A tyrosine on a β-strand is the only aromatic residue in this site on prefoldin subunit beta, where the strand runs beside a long helix. The binder is an 84-residue minibinder. All structures and outcomes described here come from computation, not measurement.

Target sequence: MEQQLQSIVQELQIIRGQIQSLTAQFNEVSLTIEALNNQSPDRSVYRALGGVLLEVEDRESLANDLASTKETLETHLSNLNEREEELRDQYKVATENAD

Starting binder: SDLKIKSLVIESREVDEYGVAEIIATVTAEDGRSVTLSIIGKISDPNGNFIDAWAVYVYPDEDDPDNEFTADEILQAYQAVQAQ

Here is the predicted structure of the unmutated complex.
Amino acid sequence: MEQQLQSIVQELQIIRGQIQSLTAQFNEVSLTIEALNNQSPDRSVYRALGGVLLEVEDRESLANDLASTKETLETHLSNLNEREEELRDQYKVATENAD
Amino acid sequence: SDLKIKSLVIESREVDEYGVAEIIATVTAEDGRSVTLSIIGKISDPNGNFIDAWAVYVYPDEDDPDNEFTADEILQAYQAVQAQ
């Protein structure tokens, strides 16, 4: 009983951390896609990496990769949210049975 | 070569609860050229500079072909915004 509750809480902490990390990534990708969509196709786009700017040469390829990444992140977040809900329900049941 | 910055204006700075930010900044050079940057990245605290910016978008004046910046000048403008 106590081991079961500790295990649930530990997994919940891991899942919530992953949700937070992936939500940040999802938000970055979403802002980037919106910026690309609002920018003239002739305008320069750069990636900032460790004090260097790398010009993006193929904006259509970048947009397609970002859309794919966004969809992957959505799927991962959906799975994690479902797992979090399952763990919350398991915790509720475990505490109700202990009472 | 060196970009001679006359002014730097932070047009907006929006940070979400996950530390993801978009900064829109306009840098004006002493020669009259100006560029607006949209910088998207993650910061370590709400009052800090970007720690890890991963995308920079350039919005030059489309009606003025003399308002172009080189990649080195864009880097310098970006670094100036980061030093704020």

At the start, the binder's fourth strand pairs with the backbone of target Tyr46, and its helix covers target Tyr46 and Leu53. Binder Asp16, Tyr18, Val20 and Ile40 line the target helix. Every mutation is made in the binder, on the running best.

## Trial 1: I40R/E62D

I40R/E62D scores below the starting design. Binder Ile40 originally rests on target Leu31, and binder Glu62 forms a salt bridge with target Arg43. The variant has no reliable modelled pose. Placing a charge against leucine is a plausible cost, though this trial cannot separate the mutations.

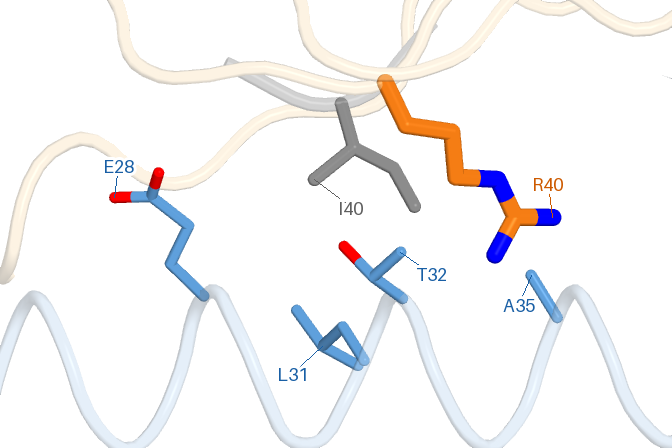
I40R, with the old side chain in gray, the new one in orange, and target Glu28, Leu31, Thr32 and Ala35 in blue. The close-ups each come from a single predicted structure, whose polar contacts are dashed; the text goes by what most predictions agree on, which may be fewer bonds.

## Trial 2: V56F/Y57V

V56F/Y57V far outperforms the start in silico and becomes the running best. Previously, binder Val56 pairs with target Tyr46, while binder Tyr57 lies against target Ala35, Leu36 and Val45. Now Phe56 takes over that largely nonpolar patch and also reaches target Thr32 and Gln39. Binder Val57 makes backbone hydrogen bonds with target Gln39 and Ser44, and binder Ala53 with target Arg47 and Ala48. The strand appears to shift register, seating a ring between the target's helix and strand while extending the pairing.

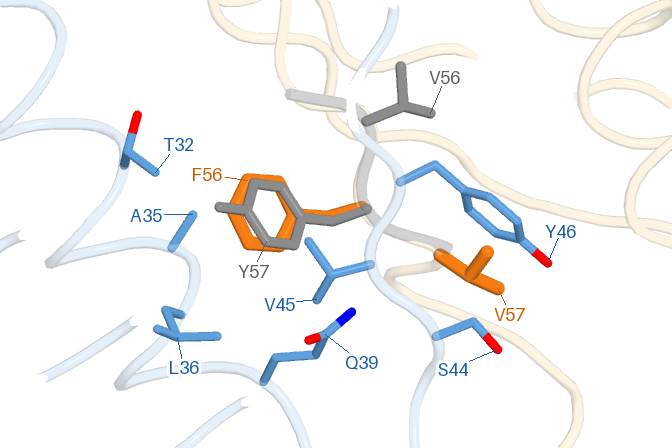
V56F/Y57V, with the old binder laid onto the new pose, near target Thr32, Ala35, Leu36, Gln39, Ser44, Val45 and Tyr46.

## Trial 3: V20N/F56H

V20N/F56H is a far poorer predicted binder than the running best. Binder Val20 ordinarily sits against target Ala24, Asn27 and Glu28, and binder Phe56 fills the patch around target Leu36. No dependable pose emerges. Both replacements are more polar, so either may be costly to bury.

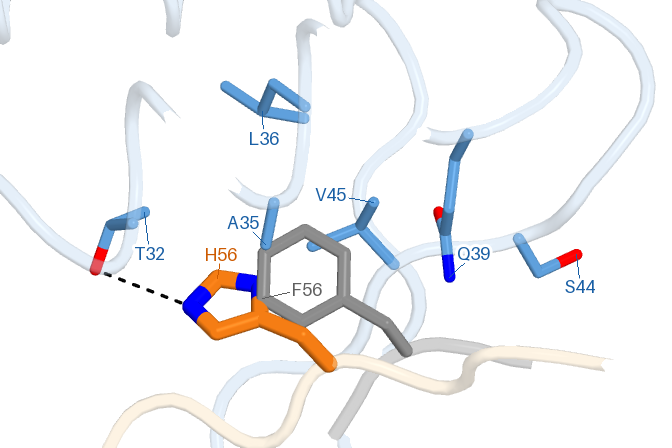
F56H among target Thr32, Ala35, Leu36, Gln39 and Val45.

## Trial 4: S38E/A55I

S38E/A55I scores far above the running best, and both mutations carry forward. Binder Ser38 has no consistent partner, whereas Glu38 reaches target Ala35. Binder Ile55 keeps alanine's backbone bond to target Tyr46, and its β-branched side chain may steady the strand. Elsewhere, binder Asp52 gains a salt bridge to target Arg47, while binder Val57 loses its bond to target Ser44. Neither mutation can be credited alone.

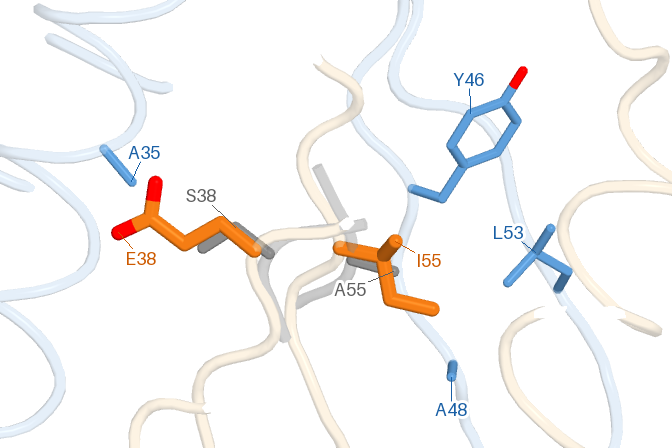
S38E/A55I with target Ala35, Tyr46, Ala48 and Leu53.

## Trial 5: Y18N/F56I

Y18N/F56I is computed to be strongly unfavorable. Binder Tyr18 spans target Gln20, Thr23 and Ala24, but Asn18 meets only the alanine. Binder Ile56 leaves the phenylalanine's patch and pairs with target Tyr46, as Val56 does at the start. Binder Asp52 also loses its salt bridge. The strand seems to slip back toward its earlier register, perhaps because no ring holds it in place.

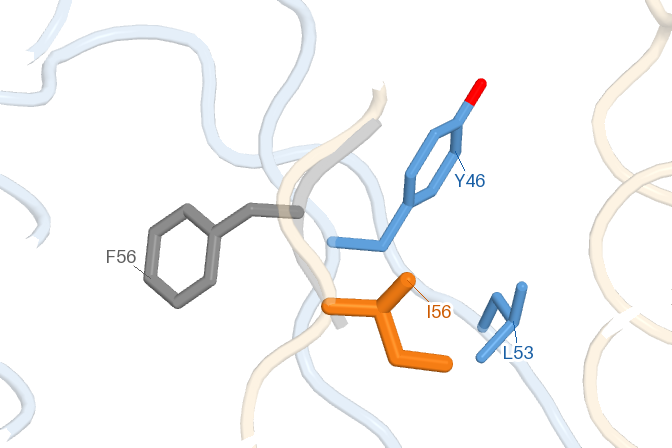
F56I beside target Tyr46 and Leu53, with the old binder laid onto the new pose.

## Trial 6: V20R/A53W

With V20R/A53W, the design underperforms heavily in silico. The mutations enlarge two small binder residues: Val20, against the target helix, and Ala53, paired with target Ala48. Crowding at either is plausible, but the variant cannot be placed reliably enough to tell.

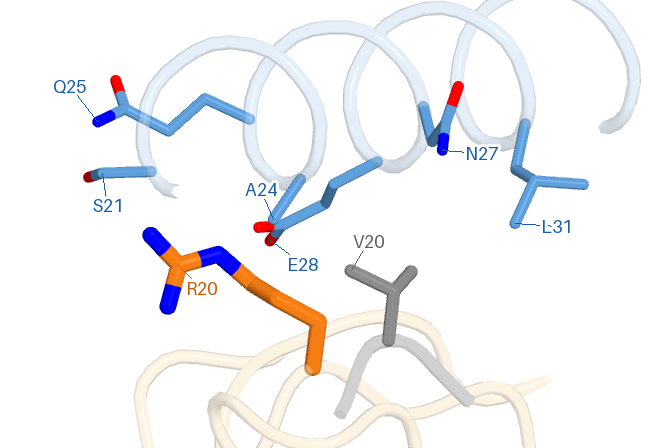
V20R facing target Ala24, Gln25, Asn27, Glu28 and Leu31.

## Trial 7: Y18Q/E38F

Y18Q/E38F yields a poorer predicted binder. Binder Gln18 retains target Thr23 and Ala24 but gives up the tyrosine's contact with target Gln20. Binder Phe38 finds no lasting partner, whereas glutamate touches target Ala35. Either loss of helix coverage could account for the decline.

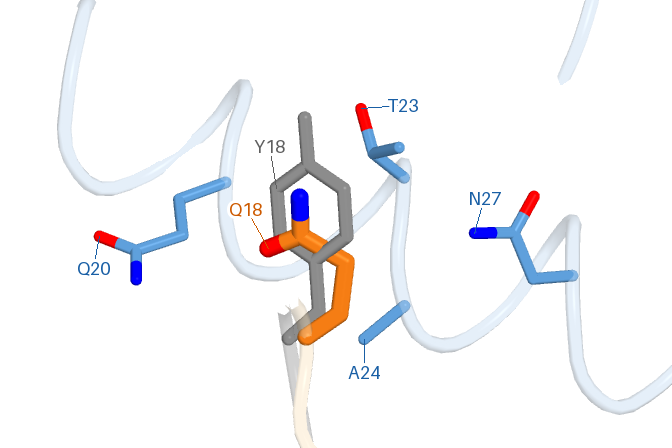
Y18Q with target Gln20, Thr23, Ala24 and Asn27.

## Trial 8: E68L

E68L alone scores far below the running best. Binder Glu68, in a loop, forms a salt bridge with target Arg43, and the leucine variant has no trustworthy pose. The lost charge pairing may matter, or a hydrophobic side chain may suit this loop poorly.

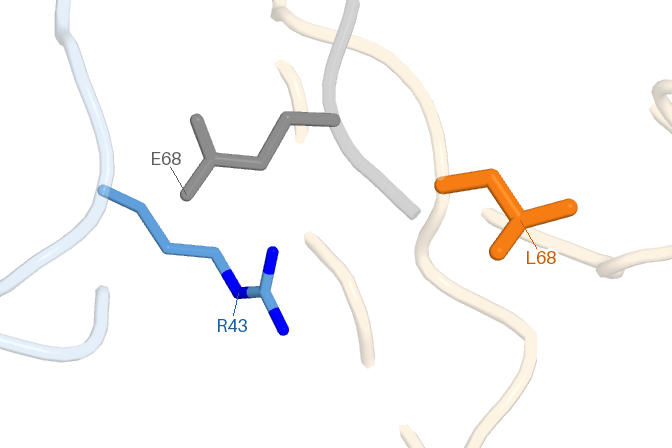
E68L near target Arg43.

## Trial 9: D52E/E62D

D52E/E62D scores about level with the running best and is not retained. Both binder acids keep their salt bridges, Glu52 with target Arg47 and Asp62 with target Arg43, although position 52 loses contact with target Leu49. Side-chain length seems to matter little here. Tolerance of E62D also points to I40R as the likelier cause in trial 1, albeit on a different background.

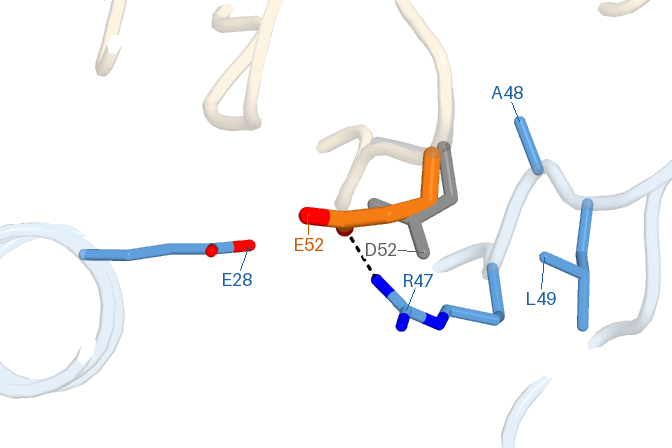
D52E alongside target Glu28, Arg47, Ala48 and Leu49.

## Trial 10: D52N

D52N is computed to be roughly neutral, so the aspartate stays. Binder Asn52 still touches target Leu49, but loses both the salt bridge to target Arg47 and the like-charge approach to target Glu28. The lost attraction and the relieved repulsion may cancel.

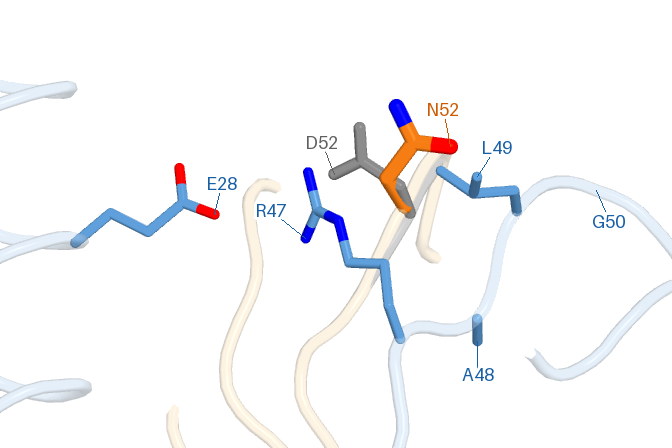
D52N with target Glu28, Arg47, Leu49 and Gly50.

## Trial 11: I51L/A53I

I51L/A53I underperforms by a wide margin in silico. Binder position 51 only grazes the target, at Gly50 before and Glu28 after. Binder Ile53 keeps the backbone bond to target Ala48 and adds packing there. Meanwhile, binder Asp52 loses target Leu49, and binder Trp54 loses target Val45. Both losses also occur in the neutral trial 9, so the contacts do not explain this drop.

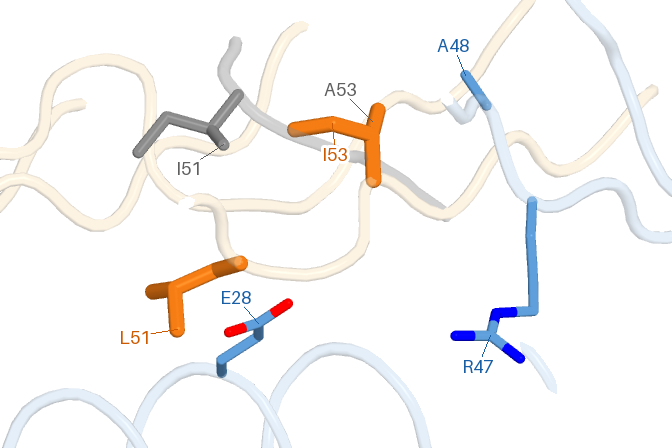
I51L/A53I near target Glu28, Arg47 and Ala48.

## Trial 12: V20E/L75F

V20E/L75F is computed to be unfavorable. Of valine's packing partners, binder Glu20 keeps only target Ala24, and it brings a negative charge near target Glu28. The hydrogen bond from binder Asp16 to target Asn27 disappears. Binder Phe75 keeps target Leu53 and adds target Val52, which makes repulsion and lost packing at position 20 the likelier explanation.

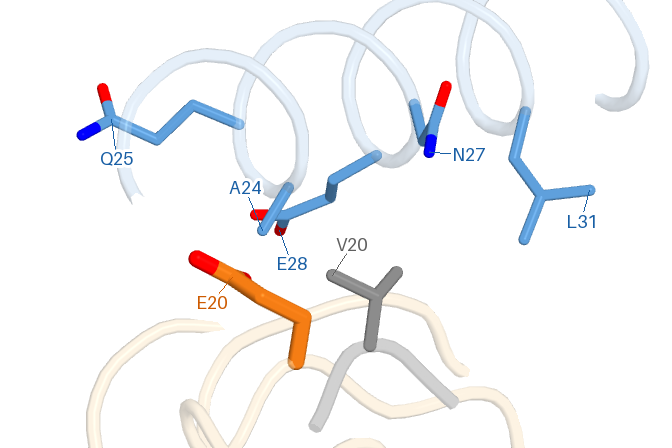
V20E opposite target Ala24, Asn27, Glu28 and Leu31.

## Trial 13: Y18W

Y18W makes a poorer predicted binder than the running best. Binder Trp18 covers target Gln20, Thr23 and Ala24 just as tyrosine does. The contacts leave the decline unexplained, but the larger ring gains no new partner.

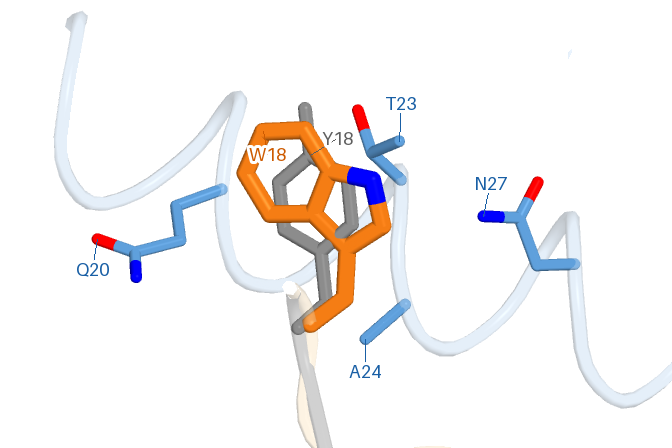
Y18W against target Gln20, Thr23, Ala24 and Asn27.

## Trial 14: V58D

V58D scores above the running best and replaces it. Binder Val58 has no persistent contact, while Asp58 brushes target Ser40 and Arg43. Binder Val57 regains its backbone bond and packing with target Ser44, although binder Glu62 and Glu68 lose their salt bridges to target Arg43. An acid may suit this polar, arginine-bearing loop and help the neighboring strand pair. The gain also suggests that the penalty for E68L involves more than a lost salt bridge.

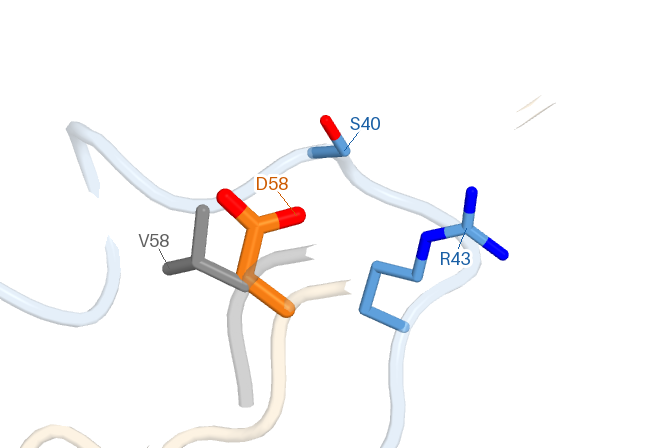
V58D next to target Ser40 and Arg43.

## Trial 15: E22D/E38Q

E22D/E38Q performs much like the running best in silico and is not carried forward. Binder position 22 skims target Leu31 with either acid. Binder Gln38 meets target Ala35 more lightly than glutamate does, which suggests that neither the charge nor close packing is essential there.

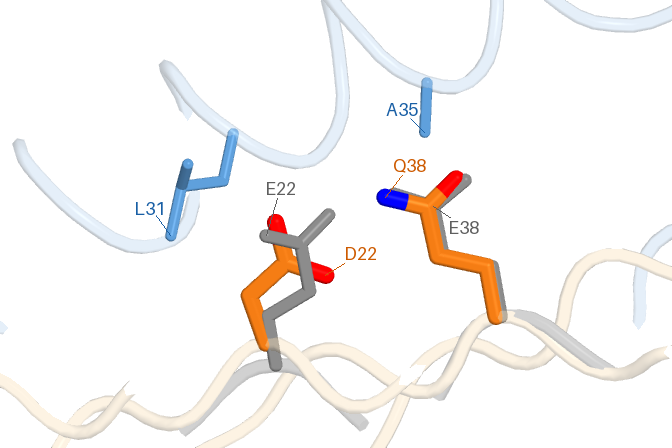
E22D/E38Q with target Leu31 and Ala35.

## Trial 16: V20W

V20W is computed to be highly unfavorable. Binder Trp20 retains target Ala24 and Glu28 but trades target Asn27 for Gln25. Binder Asp16 and Ala53 lose their hydrogen bonds to target Asn27 and Arg47, respectively, and binder Tyr18 loses target Thr23. The bulky ring probably pushes its neighbors away from the helix.

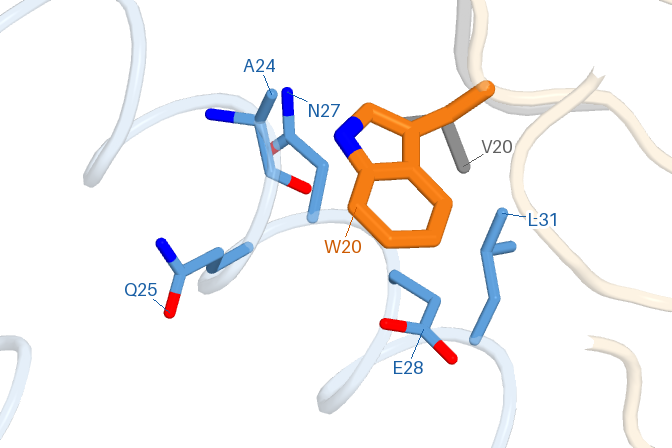
V20W among target Ala24, Gln25, Asn27, Glu28 and Leu31.

## Trial 17: I40W

I40W scores far below the running best. Binder Ile40 touches only target Leu31, while Trp40 adds target Glu28 and Thr32. However, binder Asp16 loses its bond to target Asn27, and binder Tyr18 and Val20 lose target Gln20 and Ala24, respectively. Extra local packing apparently disturbs the fit farther along the helix.

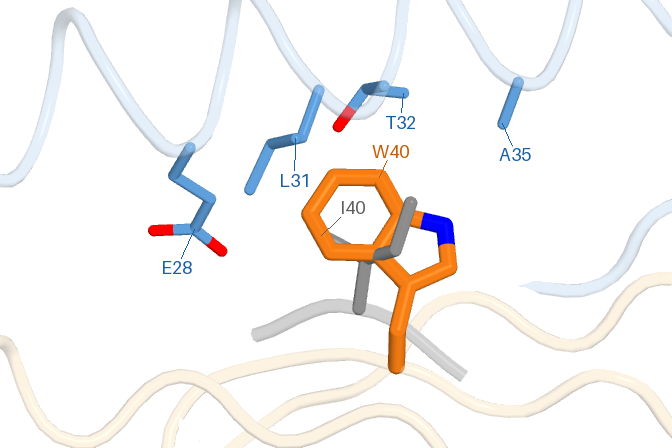
I40W beside target Glu28, Leu31, Thr32 and Ala35.

## The overall best

The best design comes from trial 14. It carries S38E/A55I/V56F/Y57V/V58D and is a far better predicted binder than the start, with a confidently modelled interface.

Final binder: SDLKIKSLVIESREVDEYGVAEIIATVTAEDGRSVTLEIIGKISDPNGNFIDAWIFVDYPDEDDPDNEFTADEILQAYQAVQAQ

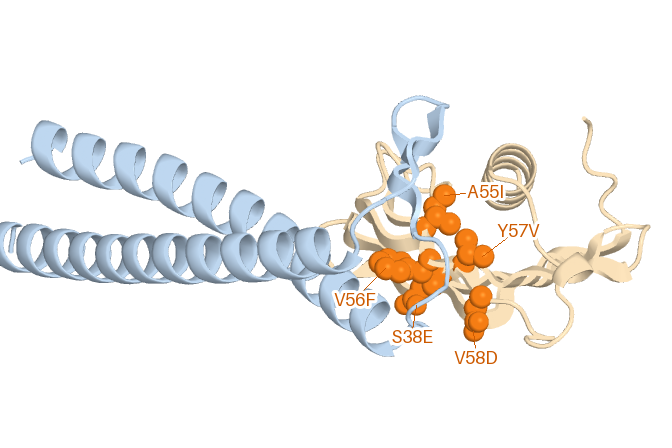
The final complex, with the target in pale blue, the binder in pale orange, and side chains that differ from the start as orange spheres.

## What this target wants

The predictions favor a binder strand whose positions 53, 55 and 57 pair with the backbone of target Ala48, Tyr46 and Ser44. The preferred combination has alanine at 53, β-branched residues at 55 and 57, and phenylalanine at 56, facing target Leu36 and Val45. Aspartate is favored over valine at binder position 58, near target Arg43. Binder Ala71, Ile74, Leu75 and Tyr78 provide hydrophobic cover for the target strands, though none is tested alone.

Along the target helix, the predictions favor tyrosine at binder position 18 and compact aliphatic residues at 20 and 40, with binder Asp16 bonded to target Asn27. They tolerate conservative polar substitutions at binder positions 22, 38, 52 and 62. They disfavor tryptophan at 18, 20 or 40 and leucine at 68. Paired mutations also argue, less directly, against polar or charged residues at 20 and 40, bulk at 53, and histidine or isoleucine at 56.